Designing a nanobody against a MurR/RpiR family regulator

The chemical problem at this site is to cover exposed aromatic and aliphatic side chains while also satisfying the polar and charged groups among them. The target is a MurR/RpiR family transcriptional regulator from Faecalibacillus, possibly one domain of it. All structures and outcomes here come from computation, and none from experiment.

Target sequence: MNPIERISVYYDQFSTAERKTCNLIIEDPQTVIDNPIAEAAKIYDVSTSSLLRVAKRMEYKGYSEFRYALKDWIKEDKNTHNSSNIIHIIESYKSNLDKMYSYIDEKQIIDFISEFPNSRVFTIGMGNSSLPAQQLTYFLFSTGLWSSTIMDSVQLKYLENCLSKDDLLIFFSVSGSVGSYKEIIEYCKENNIRTAMVTMNDSEYLKKSVTYYFLLPMLSVYNPNNNKNFHRIDNRSIFNIFIEILVSFYTPQ

Starting nanobody: QVQLQESGGGLVQAGGSLRLSCAASGNTFFIDFMGWYRQAPGKEREFVAGINFEGLAKYADSVKGRFTISRDNAKNTVYLQMNSLKPEDTAVYYCAVSAFSPAGSLKFLDYWGQGTQVTVSS

Modelled complex:
Amino acid sequence: MNPIERISVYYDQFSTAERKTCNLIIEDPQTVIDNPIAEAAKIYDVSTSSLLRVAKRMEYKGYSEFRYALKDWIKEDKNTHNSSNIIHIIESYKSNLDKMYSYIDEKQIIDFISEFPNSRVFTIGMGNSSLPAQQLTYFLFSTGLWSSTIMDSVQLKYLENCLSKDDLLIFFSVSGSVGSYKEIIEYCKENNIRTAMVTMNDSEYLKKSVTYYFLLPMLSVYNPNNNKNFHRIDNRSIFNIFIEILVSFYTPQ
Amino acid sequence: QVQLQESGGGLVQAGGSLRLSCAASGNTFFIDFMGWYRQAPGKEREFVAGINFEGLAKYADSVKGRFTISRDNAKNTVYLQMNSLKPEDTAVYYCAVSAFSPAGSLKFLDYWGQGTQVTVSS
């Protein structure tokens, strides 16, 4: 496996600090290629131990072996850059789907879905996260359950003025949108209005602040074209898979 | 405020058809859900059909396949095409609207029409 493929395979085993380090390497692998570990760590503003642990978790003997593997990959990528993005995308989804077993708690899903028949359900998502919010509304509608999708901040602010204890607010956000949703989440908590957050952000604030907290794995896919154009794929498809799992536990009333 | 004007009720023979209309006027910017409810003498008001702004429609089991709900968003008007009418369909039919889906509860409906009588003779 090349170093980029190893990053994809082992990424879930990294700590938060190691994932930060890994992301910096992905965005600028030339810093590792050109510099010894101490200088690379300084450039990235990370610890040398974090950089060494990333290399070792990928089963390299150390930084030097990792450095040479990156150097070889960059040369090989330049010369044979006809490799399929199809393979990279599909393998990233396979890895993410395998991780979902450790993220998904069936009891939590059953408890959450049991709220739905007695609730006025709102699905909430901004930008690209409006798509899974709408998808959940359409799936629930087909089962006979009414819900409403909120897709912009004006609608959200309007909703704050007509919330009731019968309401259930279901947020979709990769980052958790803590700054943007803080006000409405805290209002709901103070007024015993049930909330759910479906997110890829491991946040202690969100865990303590919402009624139902669903953490999903983040999809990491890299563009290997050069060291400056690494891009992550939009994670919204993982939300749709979660929605299919969730709705599979719903028994029509 | 929103005002609802129902029309199209009347007397019809069993097996016949009627088309109800409900026009919303006033401050209609916030209306997403429009629906039809009915109340027979001595009975509670019940859901008949509903439709959201995007055109997703739902029906009570007793009217599926016989009734069709539609809406004209430009006119803020909802329609109920009632075919193969039965004596059991005799009721006052009410139009109702709300800013959000009512989740099967009458308490979440923001505005109600005055009602229009539908009578189906045998």

Numbering is sequential along each chain, with no antibody scheme. Replaced residues always belong to the nanobody, and the residues they touch to the target. At the start, CDR1 and CDR2 meet the target's Tyr138, Phe141, Trp146 and Tyr158, while CDR3 reaches from the strand carrying Ser148 to Arg120 and Asp166. Each variant is built on and compared with the reference, the best design so far.

1. Phe33Leu, Gly50Phe, Lys58Phe and Phe108Tyr come together. Phe33 rests on the target's Trp146, Gly50 grazes it, Lys58 lies against Phe141 and Trp146, and Phe108 meets Arg120 and Asp166. The predicted affinity trails that of the reference. No reliable pose emerges. Reshaping so much around Trp146 may spoil the fit, but no single replacement can be blamed.

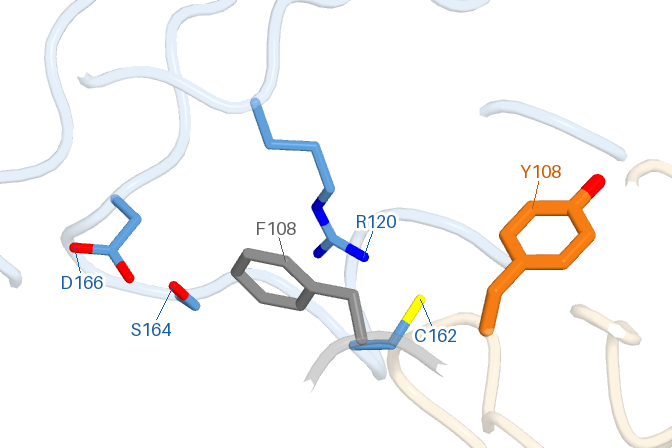
Phe108Tyr is overlaid on the earlier pose near Arg120 and Asp166, with the old side chain gray, the new one orange and target residues blue. The close-ups each come from a single predicted structure, whose polar contacts are dashed; the discussion ignores those that don't recur across predictions.

2. Ser101Gly and Ala103Lys alter CDR3. Ser101 touches the target's Trp146 and hydrogen-bonds through its backbone to Ser148, while Ala103 sits against Arg120. Binding is expected to decrease. The nanobody's placement becomes uncertain, leaving no contacts to explain why.

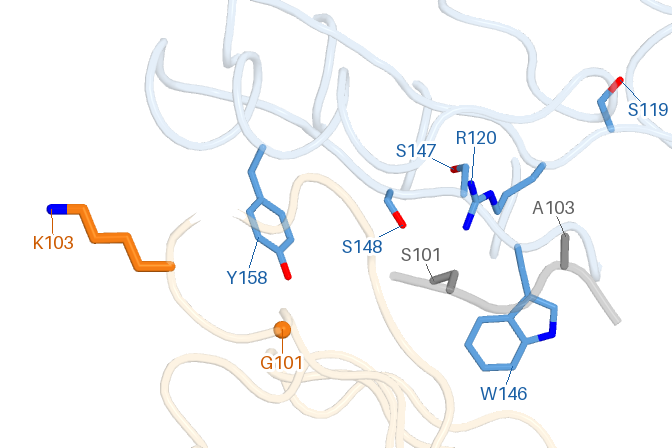
Ser101Gly and Ala103Lys are overlaid on the earlier pose near the target's Arg120, Trp146 and Ser148.

3. This variant combines Leu56Ile, Lys58Ile, Gly104Leu and Phe108Tyr. Leu56 covers the target's Tyr138 and Phe141, Lys58 touches Phe141 and Trp146, Gly104 has no lasting partner, and Phe108 meets Arg120 and Asp166. It is modelled as a weaker binder, without a settled pose. Beta-branching in CDR2, or bulk in place of glycine, could distort the loops.

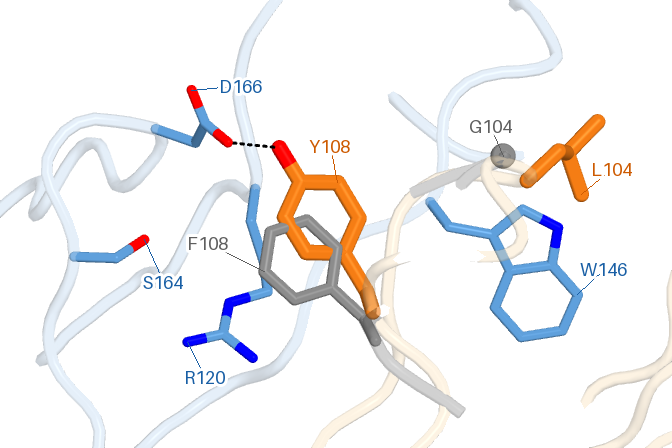
Phe108Tyr and Gly104Leu are shown with the target's Arg120, Trp146 and Asp166.

4. Next come Phe30Arg, Phe33Tyr, Ala103Asp and Lys107Ala. The old residues contact the target's Tyr158, Trp146, Arg120 and Asp166 respectively, the last through a salt bridge. Computed affinity falls below the reference's, and no dependable complex forms. Removing the lysine while adding an acid may suit the neighbourhood of Asp166 poorly.

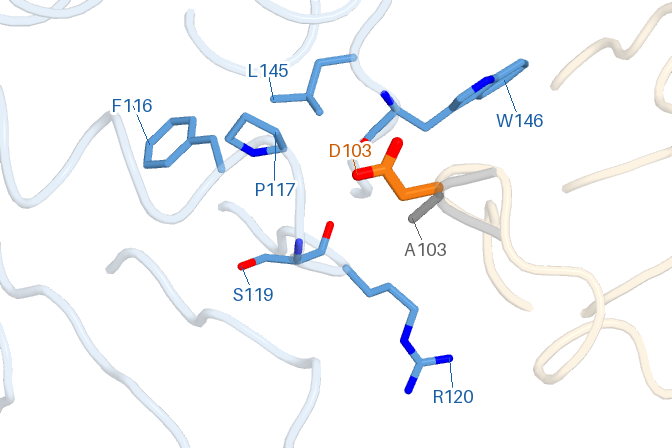
Ala103Asp is overlaid on the earlier pose near the target's Ser119, Arg120 and Trp146.

5. Phe30Asp, Leu56Ile, Ala57Trp and Phe108Glu are made together. Phe30 lies on the target's Tyr158, Leu56 on Tyr138 and Phe141, and Phe108 on Arg120 and Asp166; Ala57 only brushes Phe141. Binding is predicted to weaken. The pose is unresolved, though trading aromatic rings for carboxylates, one near Asp166, is a plausible cost.

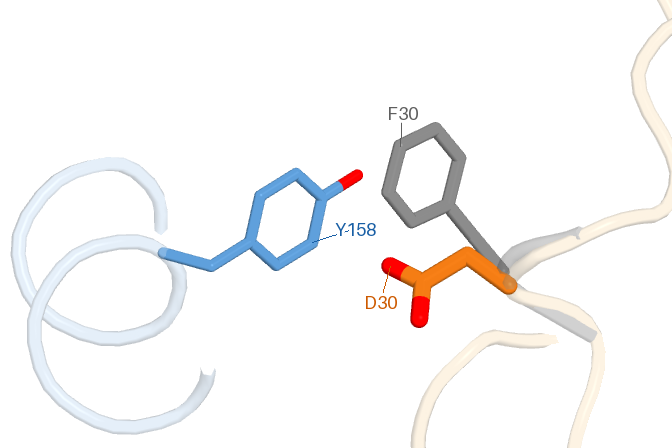
Phe30Asp is overlaid on the earlier pose beside the target's Tyr158.

6. The replacements are Phe33Tyr, Lys58Met, Ser105Asp and Lys107Asn. Phe33 and Lys58 share the target's Trp146, with Lys58 also on Phe141; Ser105 has no regular contact, and Lys107 pairs with Asp166. The variant appears to bind less well in the model, which cannot place it reliably. The salt bridge is necessarily gone, but its share of the loss is unknown.

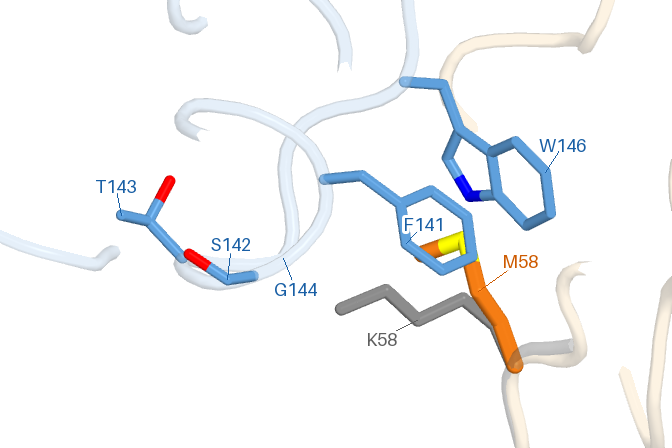
Lys58Met is overlaid on the earlier pose near the target's Phe141, Gly144 and Trp146.

7. Lys58Met is paired with Ala103Lys, changing the contacts with the target's Phe141 and Trp146 and with Arg120, respectively. Predicted affinity is lower than the reference's. Again there is no trustworthy pose. Like variant 2, this one puts lysine at 103, perhaps awkwardly close to the positive Arg120 in the starting arrangement.

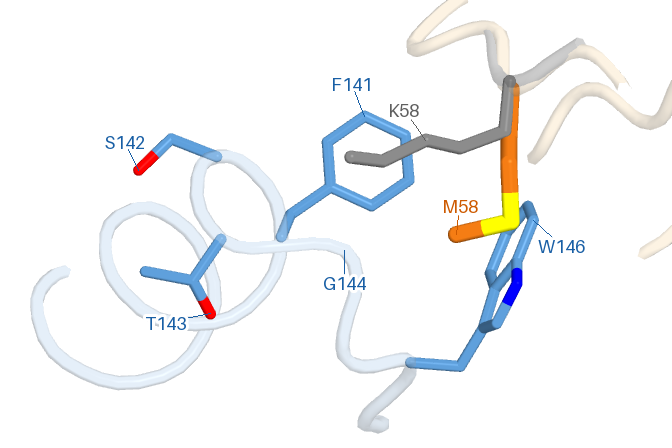
Lys58Met is overlaid on the earlier pose by the target's stretch from Phe141 to Trp146.

8. Lys58Met is paired with Leu109Val. Lys58 lies against the target's Phe141 and Trp146, while Leu109 makes no sustained contact. Binding is expected to increase, and this variant becomes the reference. Met58 keeps both aromatic partners and adds Gly144 and Leu145; Val109 stays off the target. A flexible, uncharged chain probably suits this nonpolar patch. Still, Lys58Met does not rescue variants 6 or 7, and an indirect contribution from Val109 cannot be excluded.

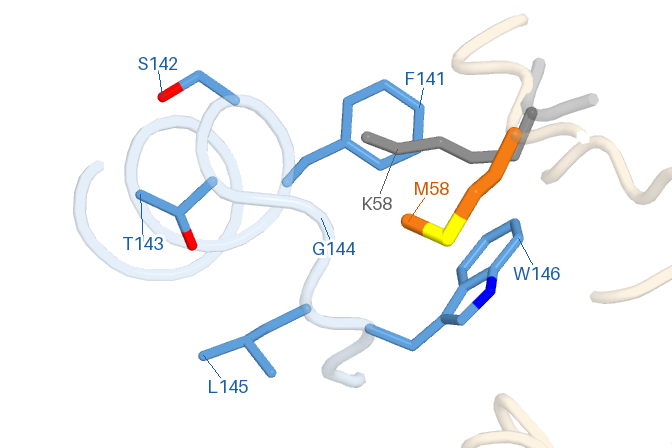
Lys58Met is shown with the target's Phe141, Gly144, Leu145 and Trp146.

9. Leu56Ser and Ser101His follow. Leu56 covers the target's Tyr138 and Phe141, and Ser101 sits by Trp146, its backbone bonded to Ser148. This is modelled as a much weaker binder, with no credible pose. Serine probably leaves the aromatic rings uncovered, and histidine may crowd the strand.

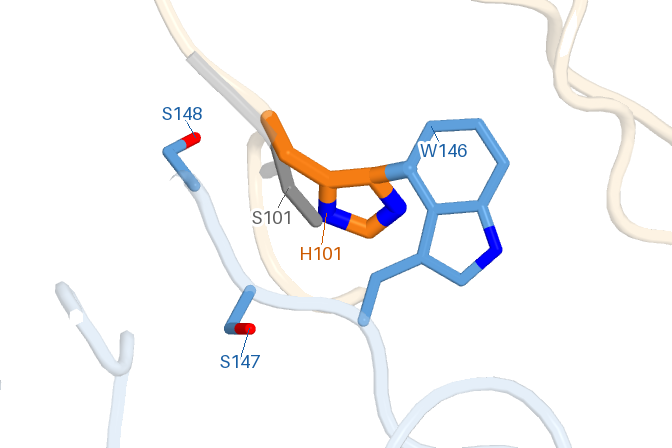
Ser101His is shown with the target's Trp146, Ser147 and Ser148.

10. This variant carries Phe30Arg, Phe100Trp, Ser101Gly and Ala103Lys. In the current reference Phe30 has no steady partner, while Phe100 nestles among the target's Phe122, Ser148, Ile150, Tyr158, Leu159 and Cys162. Ser101 engages Trp146 and Ser148, and Ala103 touches Arg120. The predicted affinity exceeds the reference's, so all four are carried forward. The pose shifts. Trp100 lies against Phe122, Ile150, Tyr158 and Leu159, Arg30 grazes Gln155, and Gly101 only skims Arg120, Trp146 and Ser148. Lys103 reaches Asn118 and Ser119 and takes over the salt bridge to Asp166 from the nanobody's Lys107. Elsewhere on the nanobody, Phe108 leaves Arg120 and Ser164, Asp32 gains a hydrogen bond to Ser148, and Asn52 and Pro102 settle on Trp146. Since Ser101Gly and Ala103Lys lose in variant 2, their value seems to depend on the accompanying replacements and the new pose.

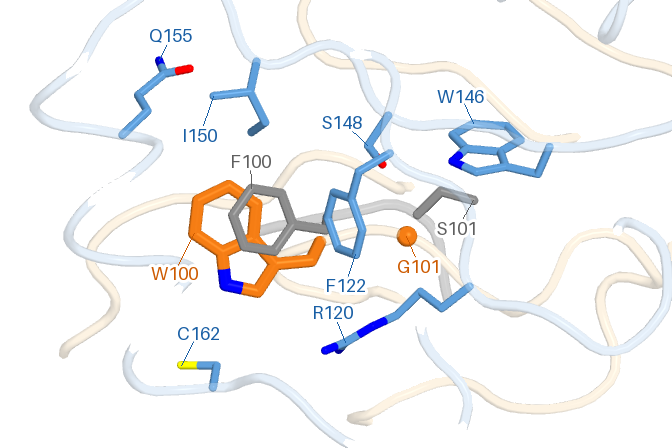
Phe100Trp and Ser101Gly are shown with the target's Phe122, Trp146, Ser148 and Ile150.

11. Arg30Phe, Leu56Phe, Pro102Arg and Gly104Ala come together. Arg30 brushes the target's Gln155, Leu56 contacts Thr137, Tyr138 and Phe141, Pro102 rests on Trp146, and Gly104 makes backbone-to-backbone hydrogen bonds with Ser119 and Trp146. Binding is expected to decrease sharply, and the pose is no longer defined. Proline and glycine may hold CDR3 in the shape those bonds need, though the other replacements could also be responsible.

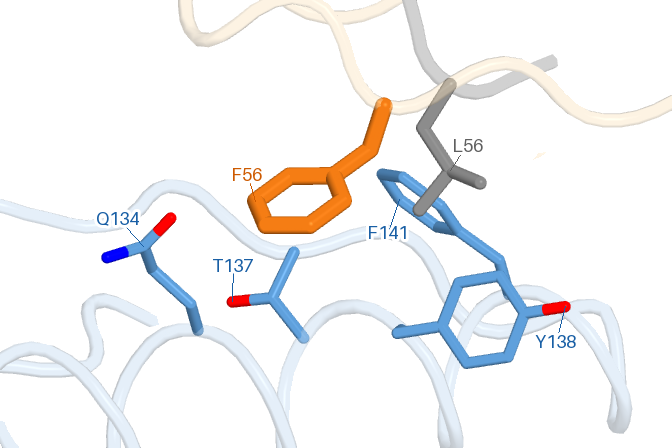
Leu56Phe is shown with the target's Thr137, Tyr138 and Phe141.

12. Asp32Glu alone lengthens a side chain that hydrogen-bonds to the target's Ser148. The variant is modelled as a stronger binder and becomes the reference. Glu32 lies against Ser148 without that hydrogen bond, and the nanobody's Trp100 gains contact with Gln155. The gain belongs to this replacement, perhaps because the extra methylene lets the neighbouring loops seat better.

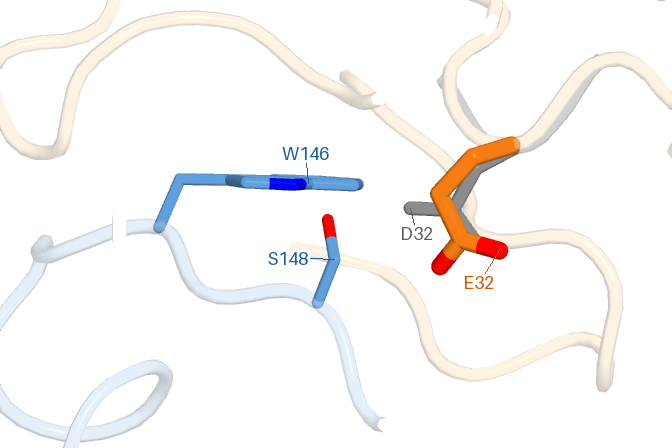
Asp32Glu is shown with the target's Trp146 and Ser148.

13. Arg30Gln alone changes a residue that makes only glancing contact with the target's Gln155. Predicted affinity drops far below the reference's, and the model loses confidence in the pose. So light a contact does not explain so large an effect. Arginine's charge or reach may support this arrangement indirectly.

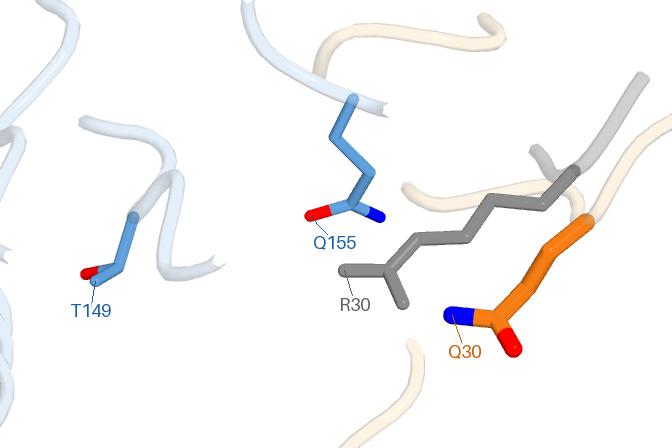
Arg30Gln is shown with the target's Thr149 and Gln155.

14. Glu32Leu is combined with Ile51Pro. Glu32 lies against the target's Ser148, and Ile51 just reaches Trp146. Binding is expected to fall steeply, with no convincing placement. Proline may disrupt the strand leading into CDR2, or leucine may suit the polar Ser148 poorly; the two are not separated.

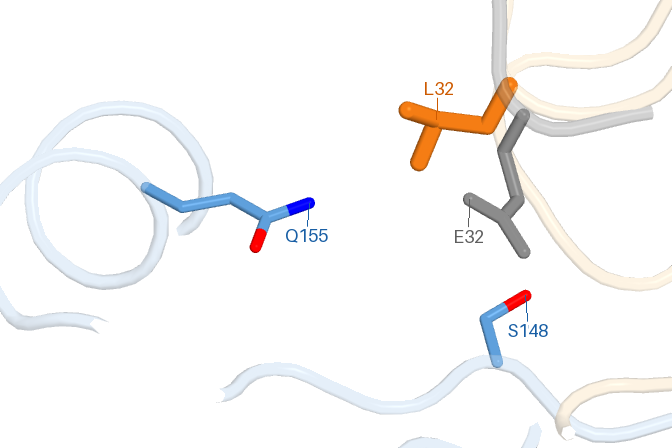
Glu32Leu is overlaid on the earlier pose near the target's Ser148 and Gln155.

15. Gly50Phe is combined with Ser105Lys. Gly50 skims the target's Trp146, while Ser105 sits against Pro117 and hydrogen-bonds to its backbone through both main chain and side chain. The variant is modelled as a far weaker binder, lacking a reliable pose. Lysine gives up the short hydroxyl, and phenylalanine, also present in variant 1, may crowd Trp146.

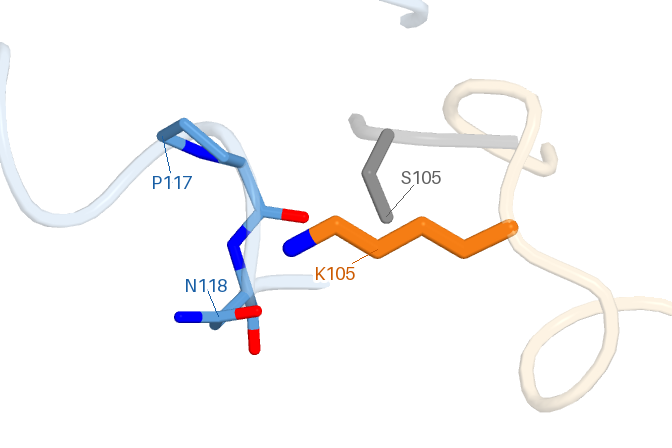
Ser105Lys is overlaid on the earlier pose beside the target's Pro117 and Asn118.

The best design overall is variant 12, carrying Phe30Arg, Asp32Glu, Lys58Met, Phe100Trp, Ser101Gly, Ala103Lys and Leu109Val. It is predicted to bind far better than the start, with a confidently modelled interface.

Final nanobody: QVQLQESGGGLVQAGGSLRLSCAASGNTFRIEFMGWYRQAPGKEREFVAGINFEGLAMYADSVKGRFTISRDNAKNTVYLQMNSLKPEDTAVYYCAVSAWGPKGSLKFVDYWGQGTQVTVSS

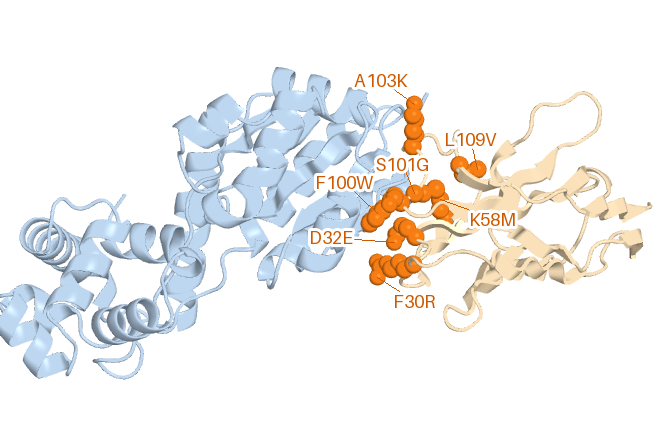
The final complex shows the target in pale blue, the nanobody in pale orange and side chains differing from the start as orange spheres.

The predictions favor a binder that surrounds the target's Trp146, here with Phe33, Asn52, Met58, Pro102 and Leu106. Nonpolar, unbranched or gamma-branched chains, Met58 and Leu56, cover the adjoining patch at Tyr138, Phe141 and Gly144. A large aromatic at nanobody position 100 fits among the target's Phe122, Gln155, Tyr158, Leu159 and Cys162, with its backbone bonded to Ser148.

On the polar side, the predictions favor a positive charge for the target's Asp166, supplied in the final pose by Lys103. The nanobody's small Gly104 and Ser105 hydrogen-bond to the target's backbone, the first at Ser119 and Trp146 and the second at Pro117. The cleanest evidence comes from single replacements, which favor glutamate over aspartate at nanobody position 32 and arginine over glutamine at 30. Bulk at 50, 104 or 105, proline at 51, and departures from Leu56 or Pro102 seem best avoided, although each is tested only alongside other replacements.